Substitutions in a nanobody directed against a bacterial tRNA-binding protein

Target, a bacterial tRNA-binding protein or one domain of it: MEKIITFEEFTKVDLRVGTIIEVNDFPEARNPSYQMVIDFGSLGTRKSSAQITTLYAKEDLLHRQVVAVVNFPKKQIGKFMSECLVVGAVKDQDVCLLSPEILVKNGSPVV

Starting nanobody, numbered sequentially along the chain: EVQLQESGGGLVQAGGSLRLSCAASGSISDIYQRGWYRQAPGKQREVVAVIQINGTIEYVDSVKGRFTISRDNAKNTVYLQMNSLKPEDTAVYYCNVREYWPTGGGEWGKGTLVTVSS

Co-folded model of the target and the binder:
């Protein structure tokens, strides 16, 4: 039986579209990972890390729109402070990123 | 940070059974999927069974009806009950967890060898 939530619970998660504007290797990570800077328009830029090197080269990520949760507390991952959670679909042992089918303004809410 | 401890591998005759265990410790609240993968000599690592945080379970076709993944939340442990073992099940079996942070994050156990003799 699937756990049922309320509309109020759903609306507590602030999902936004942003554009990846920087992608760097994360040499301190235990597993191959990237550090990314994401432009959320009027919400500013935020950093996030992702262990997605199997499916994506840096050039596949740069300028891509992604969906992220922006209202978690910041998360320390090694020396890196992650400021949002980029979300995706699970594919075997990997995660495929989600993007708007049609480009939208950075910071656009996802409902 | 999640740490994984695997146990239960060994040598068994075809038709026999083994039960693998994988205890998790550390930052377990970030885990959304737990599972078992295996790698036979000269082959790529393949999924065997996974259980998601919402309770969804998936098996590779070759083990359906023979293997059962289960979870003991109190012990933070997942199990793989392997029945009706065949020589083609011979592999190193790896415990795996998938984490929300970082995106695509996860950890692997060191592996436990299962050898099925004919």
């Amino acid at each position: 039986m699937e756990k049922i939530i309320t509309f109020e619970e759903f609306t507590k998660v602030d999902l936004r579209v942003g554009t990846i504007i920087e992608v760097n290797d994360f040499p301190e990570a235990r597993n191959p990972s990237y550090q990314m800077v994401i432009d959320f328009g009027s919400l500013g830029t935020r950093k996030s890390s992702a262990q997605i090197t199997t499916l994506y080269a840096k050039e596949d990520l740069l300028h891509r729109q992604v969906v992220a949760v922006v209202n978690f507390p910041k998360k320390q991952i090694g020396k890196f402070m992650s400021e949002c959670l980029v979300v995706g679909a699970v594919k075997d042992q990997d995660v495929c990123l989600l993007s708007p089918e049609i480009l939208v303004k950075n910071g656009s809410p996802v409902v | 940070e999640v740490q994984l401890q695997e146990s239960g591998g060994g040598l068994v005759q075809a038709g026999g059974s083994l039960r693998l265990s994988c205890a998790a410790s550390g930052s377990i609240s970030d885990i959304y999927q737990r599972g078992w993968y295996r790698q036979a000599p000269g082959k790529q690592r393949e999924v065997v069974a996974v259980i998601q945080i919402n309770g969804t379970i998936e098996y590779v076709d070759s083990v359906k009806g023979r293997f059962t993944i289960s979870r003991d939340n109190a012990k933070n442990t997942v199990y793989l009950q392997m029945n009706s073992l065949k020589p083609e099940d011979t592999a190193v079996y790896y415990c795996n967890v998938r984490e929300y942070w970082p995106t695509g994050g996860g950890e692997w156990g060191k592996g436990t060898l299962v050898t099925v003799s004919s």

None of these binders has been made or assayed, and all structures and binding effects are computational predictions.

1. When G104→L is put into the binder's CDR3, predicted affinity falls sharply. The glycine only grazes the target's Q51 and V95, and with leucine no reliable pose emerges. The loop may lack room for the side chain, or need a backbone conformation that favors glycine.

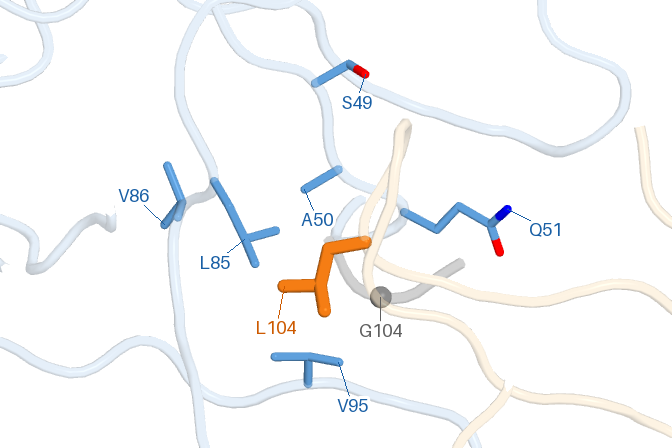
G104→L near target Q51 and V95, with the old side chain gray, the new one orange and target residues blue. Only one of the repeated predictions is pictured each time, with dashes for its possible hydrogen bonds; some don't hold up in repeat predictions, and the text doesn't count them.

2. For R98→F in CDR3, computed binding is essentially unaltered. Arginine lies against the target's Q93 and hydrogen-bonds to its backbone, whereas phenylalanine rests on target V90, Q93 and V95. The added nonpolar contact perhaps just offsets the lost bond. The starting design remains the current lead.

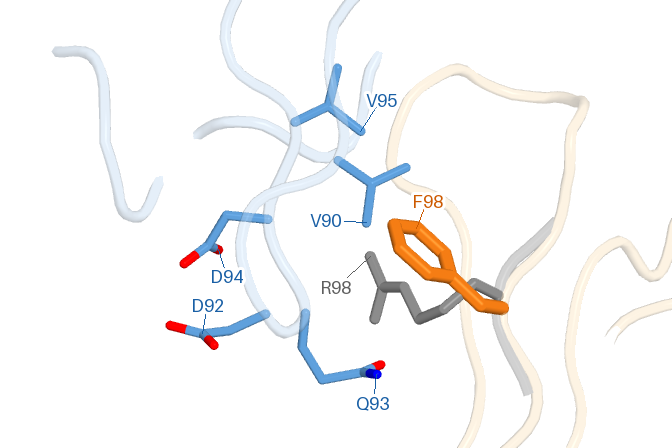
R98→F with target V90, Q93 and V95.

3. With G104→P, the binder is predicted to hold the target far more loosely. Glycine's light contact with target Q51 and V95 gives way to an uncertain pose. Proline restricts the backbone and removes its amide hydrogen, which this loop may not tolerate.

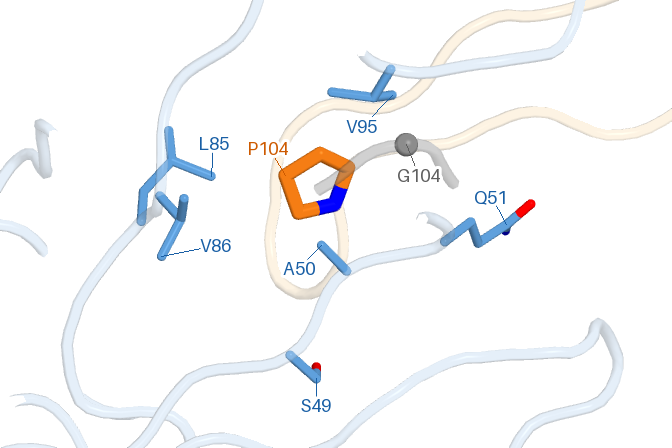
G104→P with target Q51 and V95.

4. Following G105→E, predicted affinity decreases greatly relative to the current lead. This neighboring CDR3 glycine just brushes the target's Q51. The variant has no dependable pose, so the costs of glutamate's length and charge cannot be separated.

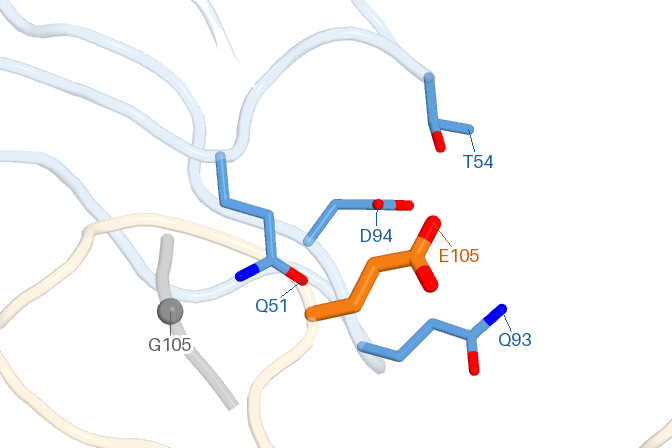
G105→E, laid onto the earlier design's pose, with target Q51, Q93 and D94.

5. As a result of G104→A, modelled affinity decreases. Alanine makes fuller contact with target Q51 and V95 than glycine does, and the binder's E107 gains a salt bridge to target R30, so the contacts do not explain the decline. That even a methyl group is costly suggests a backbone preference for glycine.

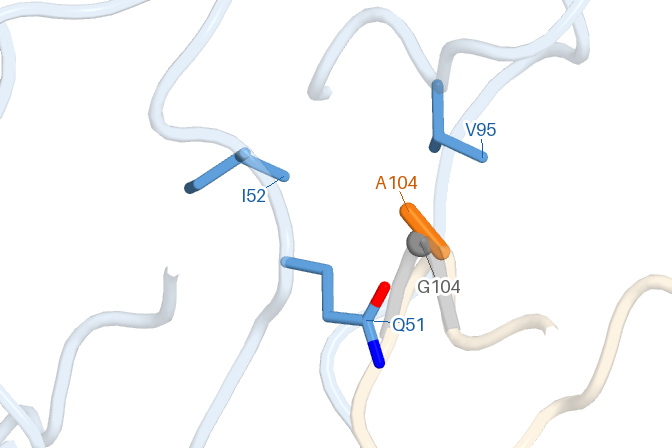
G104→A with target Q51, I52 and V95.

6. The G104→T variant, built from the current lead, is predicted to be much the weaker binder. Where glycine skims target Q51 and V95, threonine leaves the complex without a credible pose. Its branching close to the backbone probably conflicts with the loop's shape.

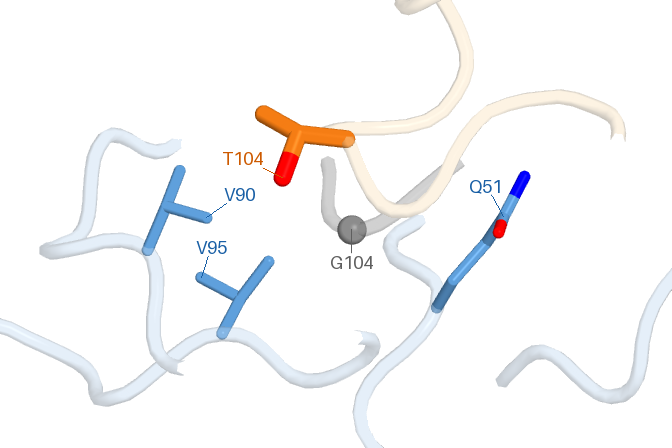
G104→T with target Q51, V90 and V95.

7. When Y32→F is introduced into CDR1, predicted affinity holds. Either ring sits against the target's V90, suggesting that the hydroxyl is dispensable. The binder's R98 gains a hydrogen bond to the backbone of target D92, and its E107 a salt bridge to target R30, without net benefit. Tyrosine is retained.

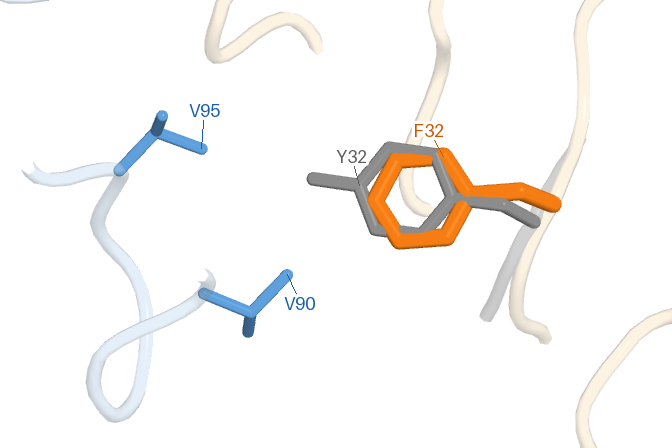
Y32→F with target V90 and V95.

8. Computed binding for G104→D is far weaker. Glycine's faint contact with target Q51 and V95 is again replaced by no trustworthy pose. Since nonpolar, polar and charged replacements all fare badly, the likely problem is the loss of glycine itself.

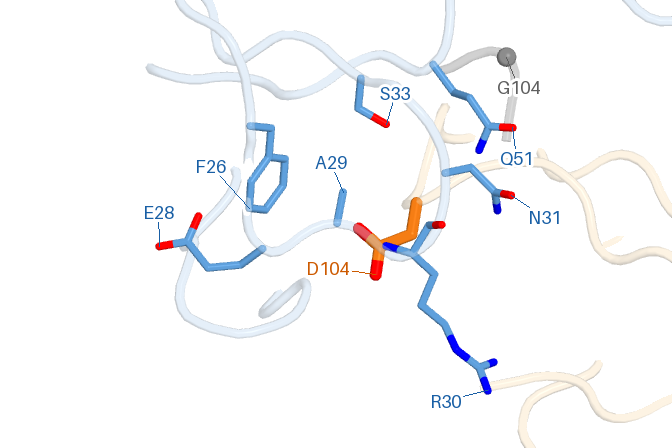
G104→D, laid onto the earlier design's pose, with target R30, N31, S33 and Q51.

9. With Q33→R in CDR1, the binder is predicted to grip the target more tightly. Glutamine has no lasting contact, while the longer arginine hydrogen-bonds to the backbone of target D92. Its positive charge may also suit this acidic loop, although no salt bridge is seen. This variant becomes the current lead.

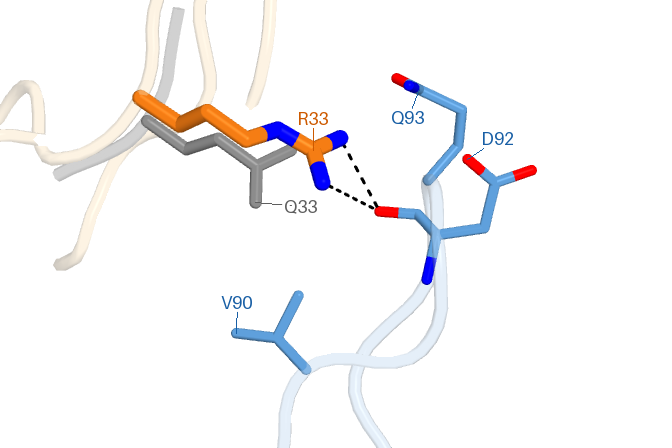
Q33→R with target V90, D92 and Q93.

10. After T103→I in CDR3, predicted affinity stays at about that of the current lead. Both residues contact target A50 and V95 and pair backbone to backbone with Q51. Isoleucine gives up threonine's contact and hydrogen bond with target V86 but reaches L85, while the binder's E107 loses a hydrogen bond to target N31. Gains and losses appear to cancel, and threonine stays.

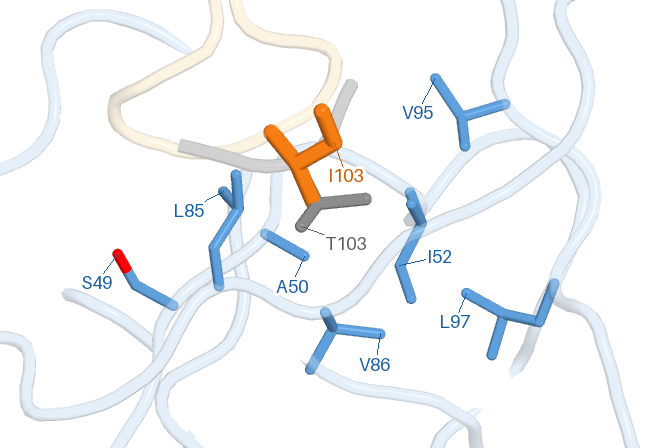
T103→I with target A50, L85, V86 and V95.

11. As a result of G105→N, expected affinity decreases. Glycine scarcely meets target Q51, whereas asparagine hydrogen-bonds to target N31, and the binder's Y100, P102 and T103 also gain contacts. These additions leave the decline unexplained, though a strained loop could outweigh them.

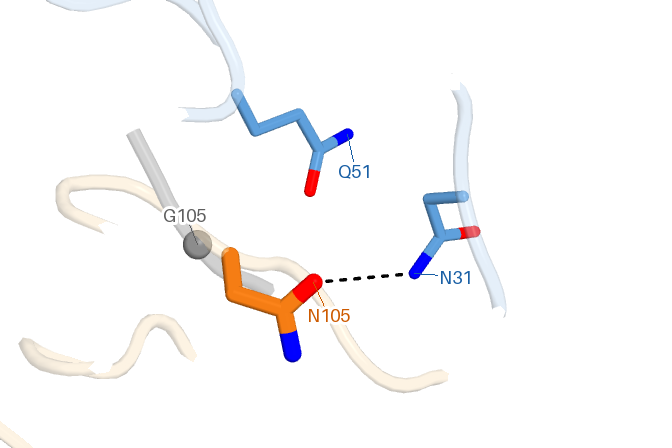
G105→N with target N31 and Q51.

12. The R98→F variant, now built from the current lead carrying R33, is the stronger binder in the prediction. Arginine's hydrogen bonds to the side chain and backbone of target Q93 are exchanged for ring contacts with V90, Q93 and V95. The same substitution was neutral earlier, so binder R33, by securing that target loop, may make R98 expendable. F98 is carried forward.

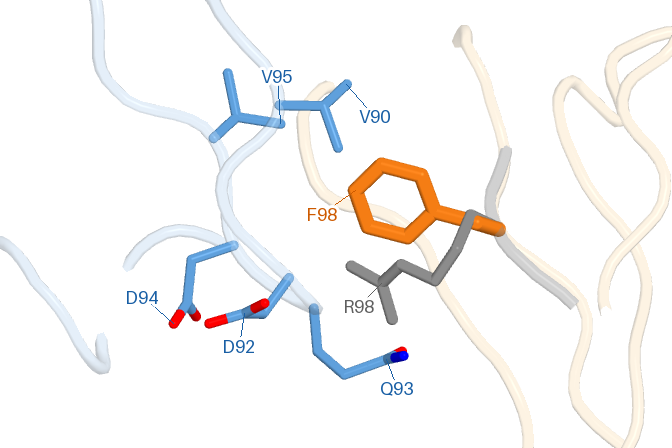
R98→F with target V90, D92, Q93 and V95.

13. When G105→S is placed in the binder, modelled affinity holds. Serine turns glycine's marginal contact with target Q51 into a closer one. Given the results for asparagine and glutamate on earlier backgrounds, this position seems to admit only small residues. The current lead keeps glycine.

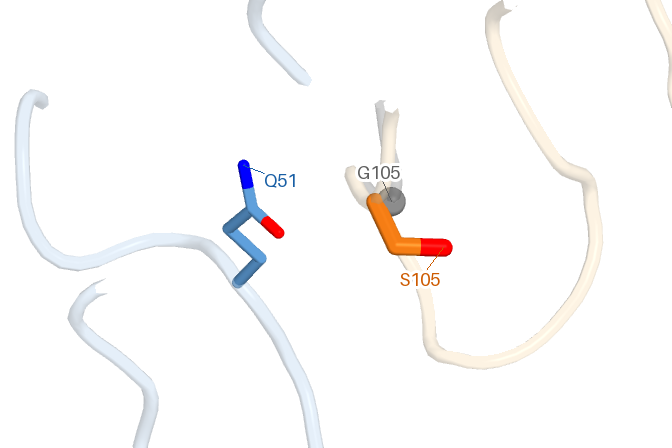
G105→S with target Q51.

14. For F98→Y, computed binding is much weaker. Phenylalanine covers target V90, Q93 and V95, but tyrosine keeps only V90, and the binder's Y32 loses its own contact with that valine. The added hydroxyl probably fits poorly against this largely nonpolar patch and displaces the ring.

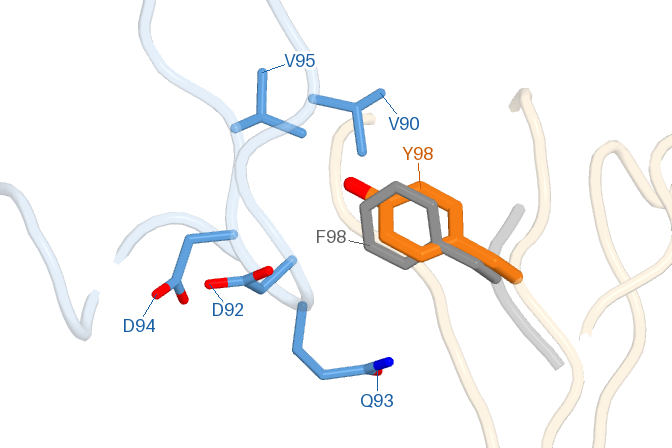
F98→Y with target V90, Q93 and V95.

15. With T103→I, this time alongside F98, the binder is predicted to bind more tightly. Isoleucine preserves the contacts with target A50 and V95 and the backbone pairing with Q51, but drops the hydrogen bond to the V86 backbone. Elsewhere, binder F98 reaches target D94, binder N96 meets target Q93, and binder Q3 replaces E1 against target R30, at the cost of a salt bridge. Since F98 and I103 both touch target V95, they may form a continuous nonpolar surface that was unavailable with R98. This variant becomes the current lead.

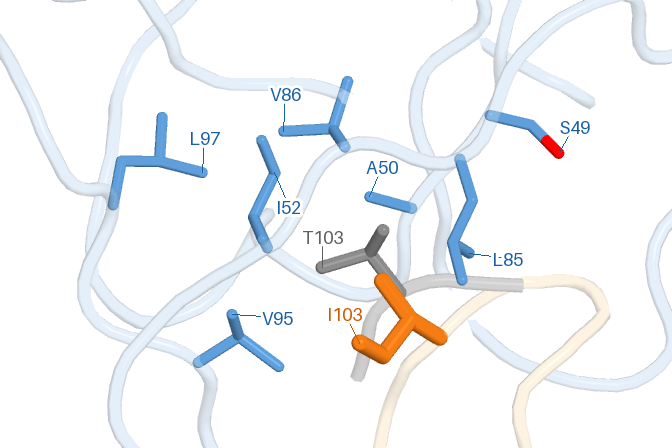
T103→I with target A50, L85, V86 and V95.

16. Following F98→S, predicted affinity drops steeply from that of the current lead. The ring's contacts with target V90, Q93, D94 and V95 vanish, and serine forms no persistent ones. The binder's Y37 and N96 also lose hydrogen bonds to target Q93, suggesting that the ring helps position that loop.

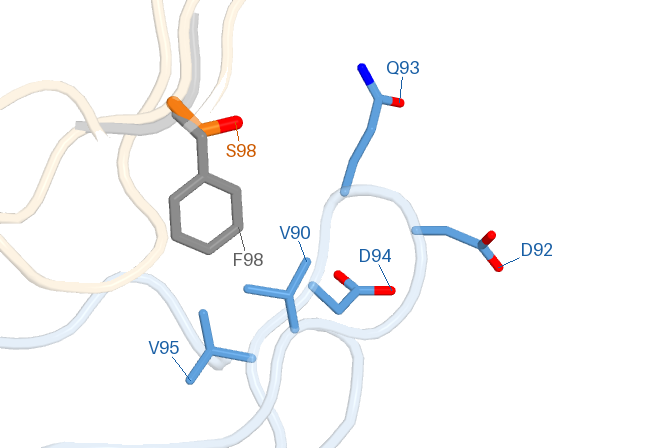
F98→S with target V90, Q93, D94 and V95.

17. As a result of W101→L in CDR3, computed affinity decreases markedly. Tryptophan spans the target's F72, K75, I77, S82 and L85, of which leucine retains only K75 and L85. Binder E1 regains its salt bridge to target R30, but binder Q3, Y32 and N96 lose contacts. Leucine is presumably too small to fill the site, and tryptophan is kept.

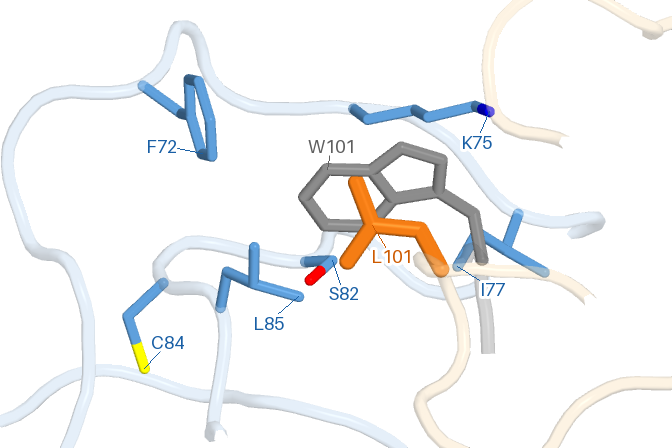
W101→L with target F72, K75, I77, S82 and L85.

The best design overall is variant 15, which combines Q33→R, R98→F and T103→I and is predicted to bind far better than the starting nanobody, with a confidently modelled interface.

Final sequence: EVQLQESGGGLVQAGGSLRLSCAASGSISDIYRRGWYRQAPGKQREVVAVIQINGTIEYVDSVKGRFTISRDNAKNTVYLQMNSLKPEDTAVYYCNVFEYWPIGGGEWGKGTLVTVSS

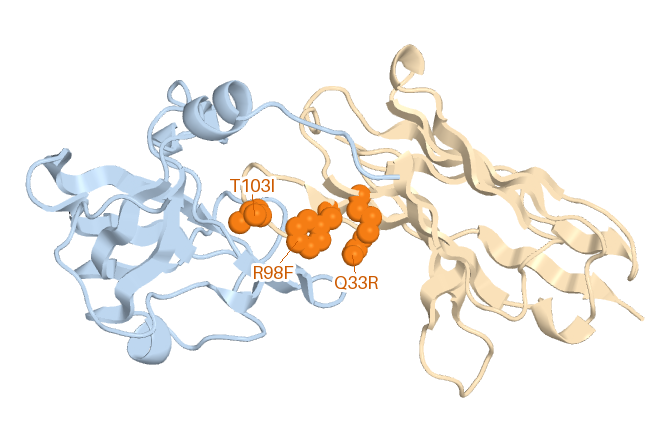
The final complex, with the target pale blue, the binder pale orange and side chains that differ from the start as orange spheres.

The predictions favor an interface carried mainly by CDR3. Binder position 101 calls for a large aromatic side chain, here tryptophan, against target F72, K75, I77, S82 and L85. Position 33 benefits from an arginine that reaches the backbone of target D92. With that in place, phenylalanine is preferred at 98, over target V90 and V95, and with both present, isoleucine is preferred at 103, beside target A50 and V95. Either tyrosine or phenylalanine serves at 32. The final model also has salt bridges from binder D30 to target K75 and from binder E99 and E107 to target R30, although no variant replaces these residues.

The loop running past target Q51 is best left with glycine at binder position 104 and glycine or serine at 105. The predictions disfavor every replacement tried at 104, asparagine or glutamate at 105, tyrosine or serine at 98, and leucine at 101, and they give no assurance that extra contacts alone will improve a design.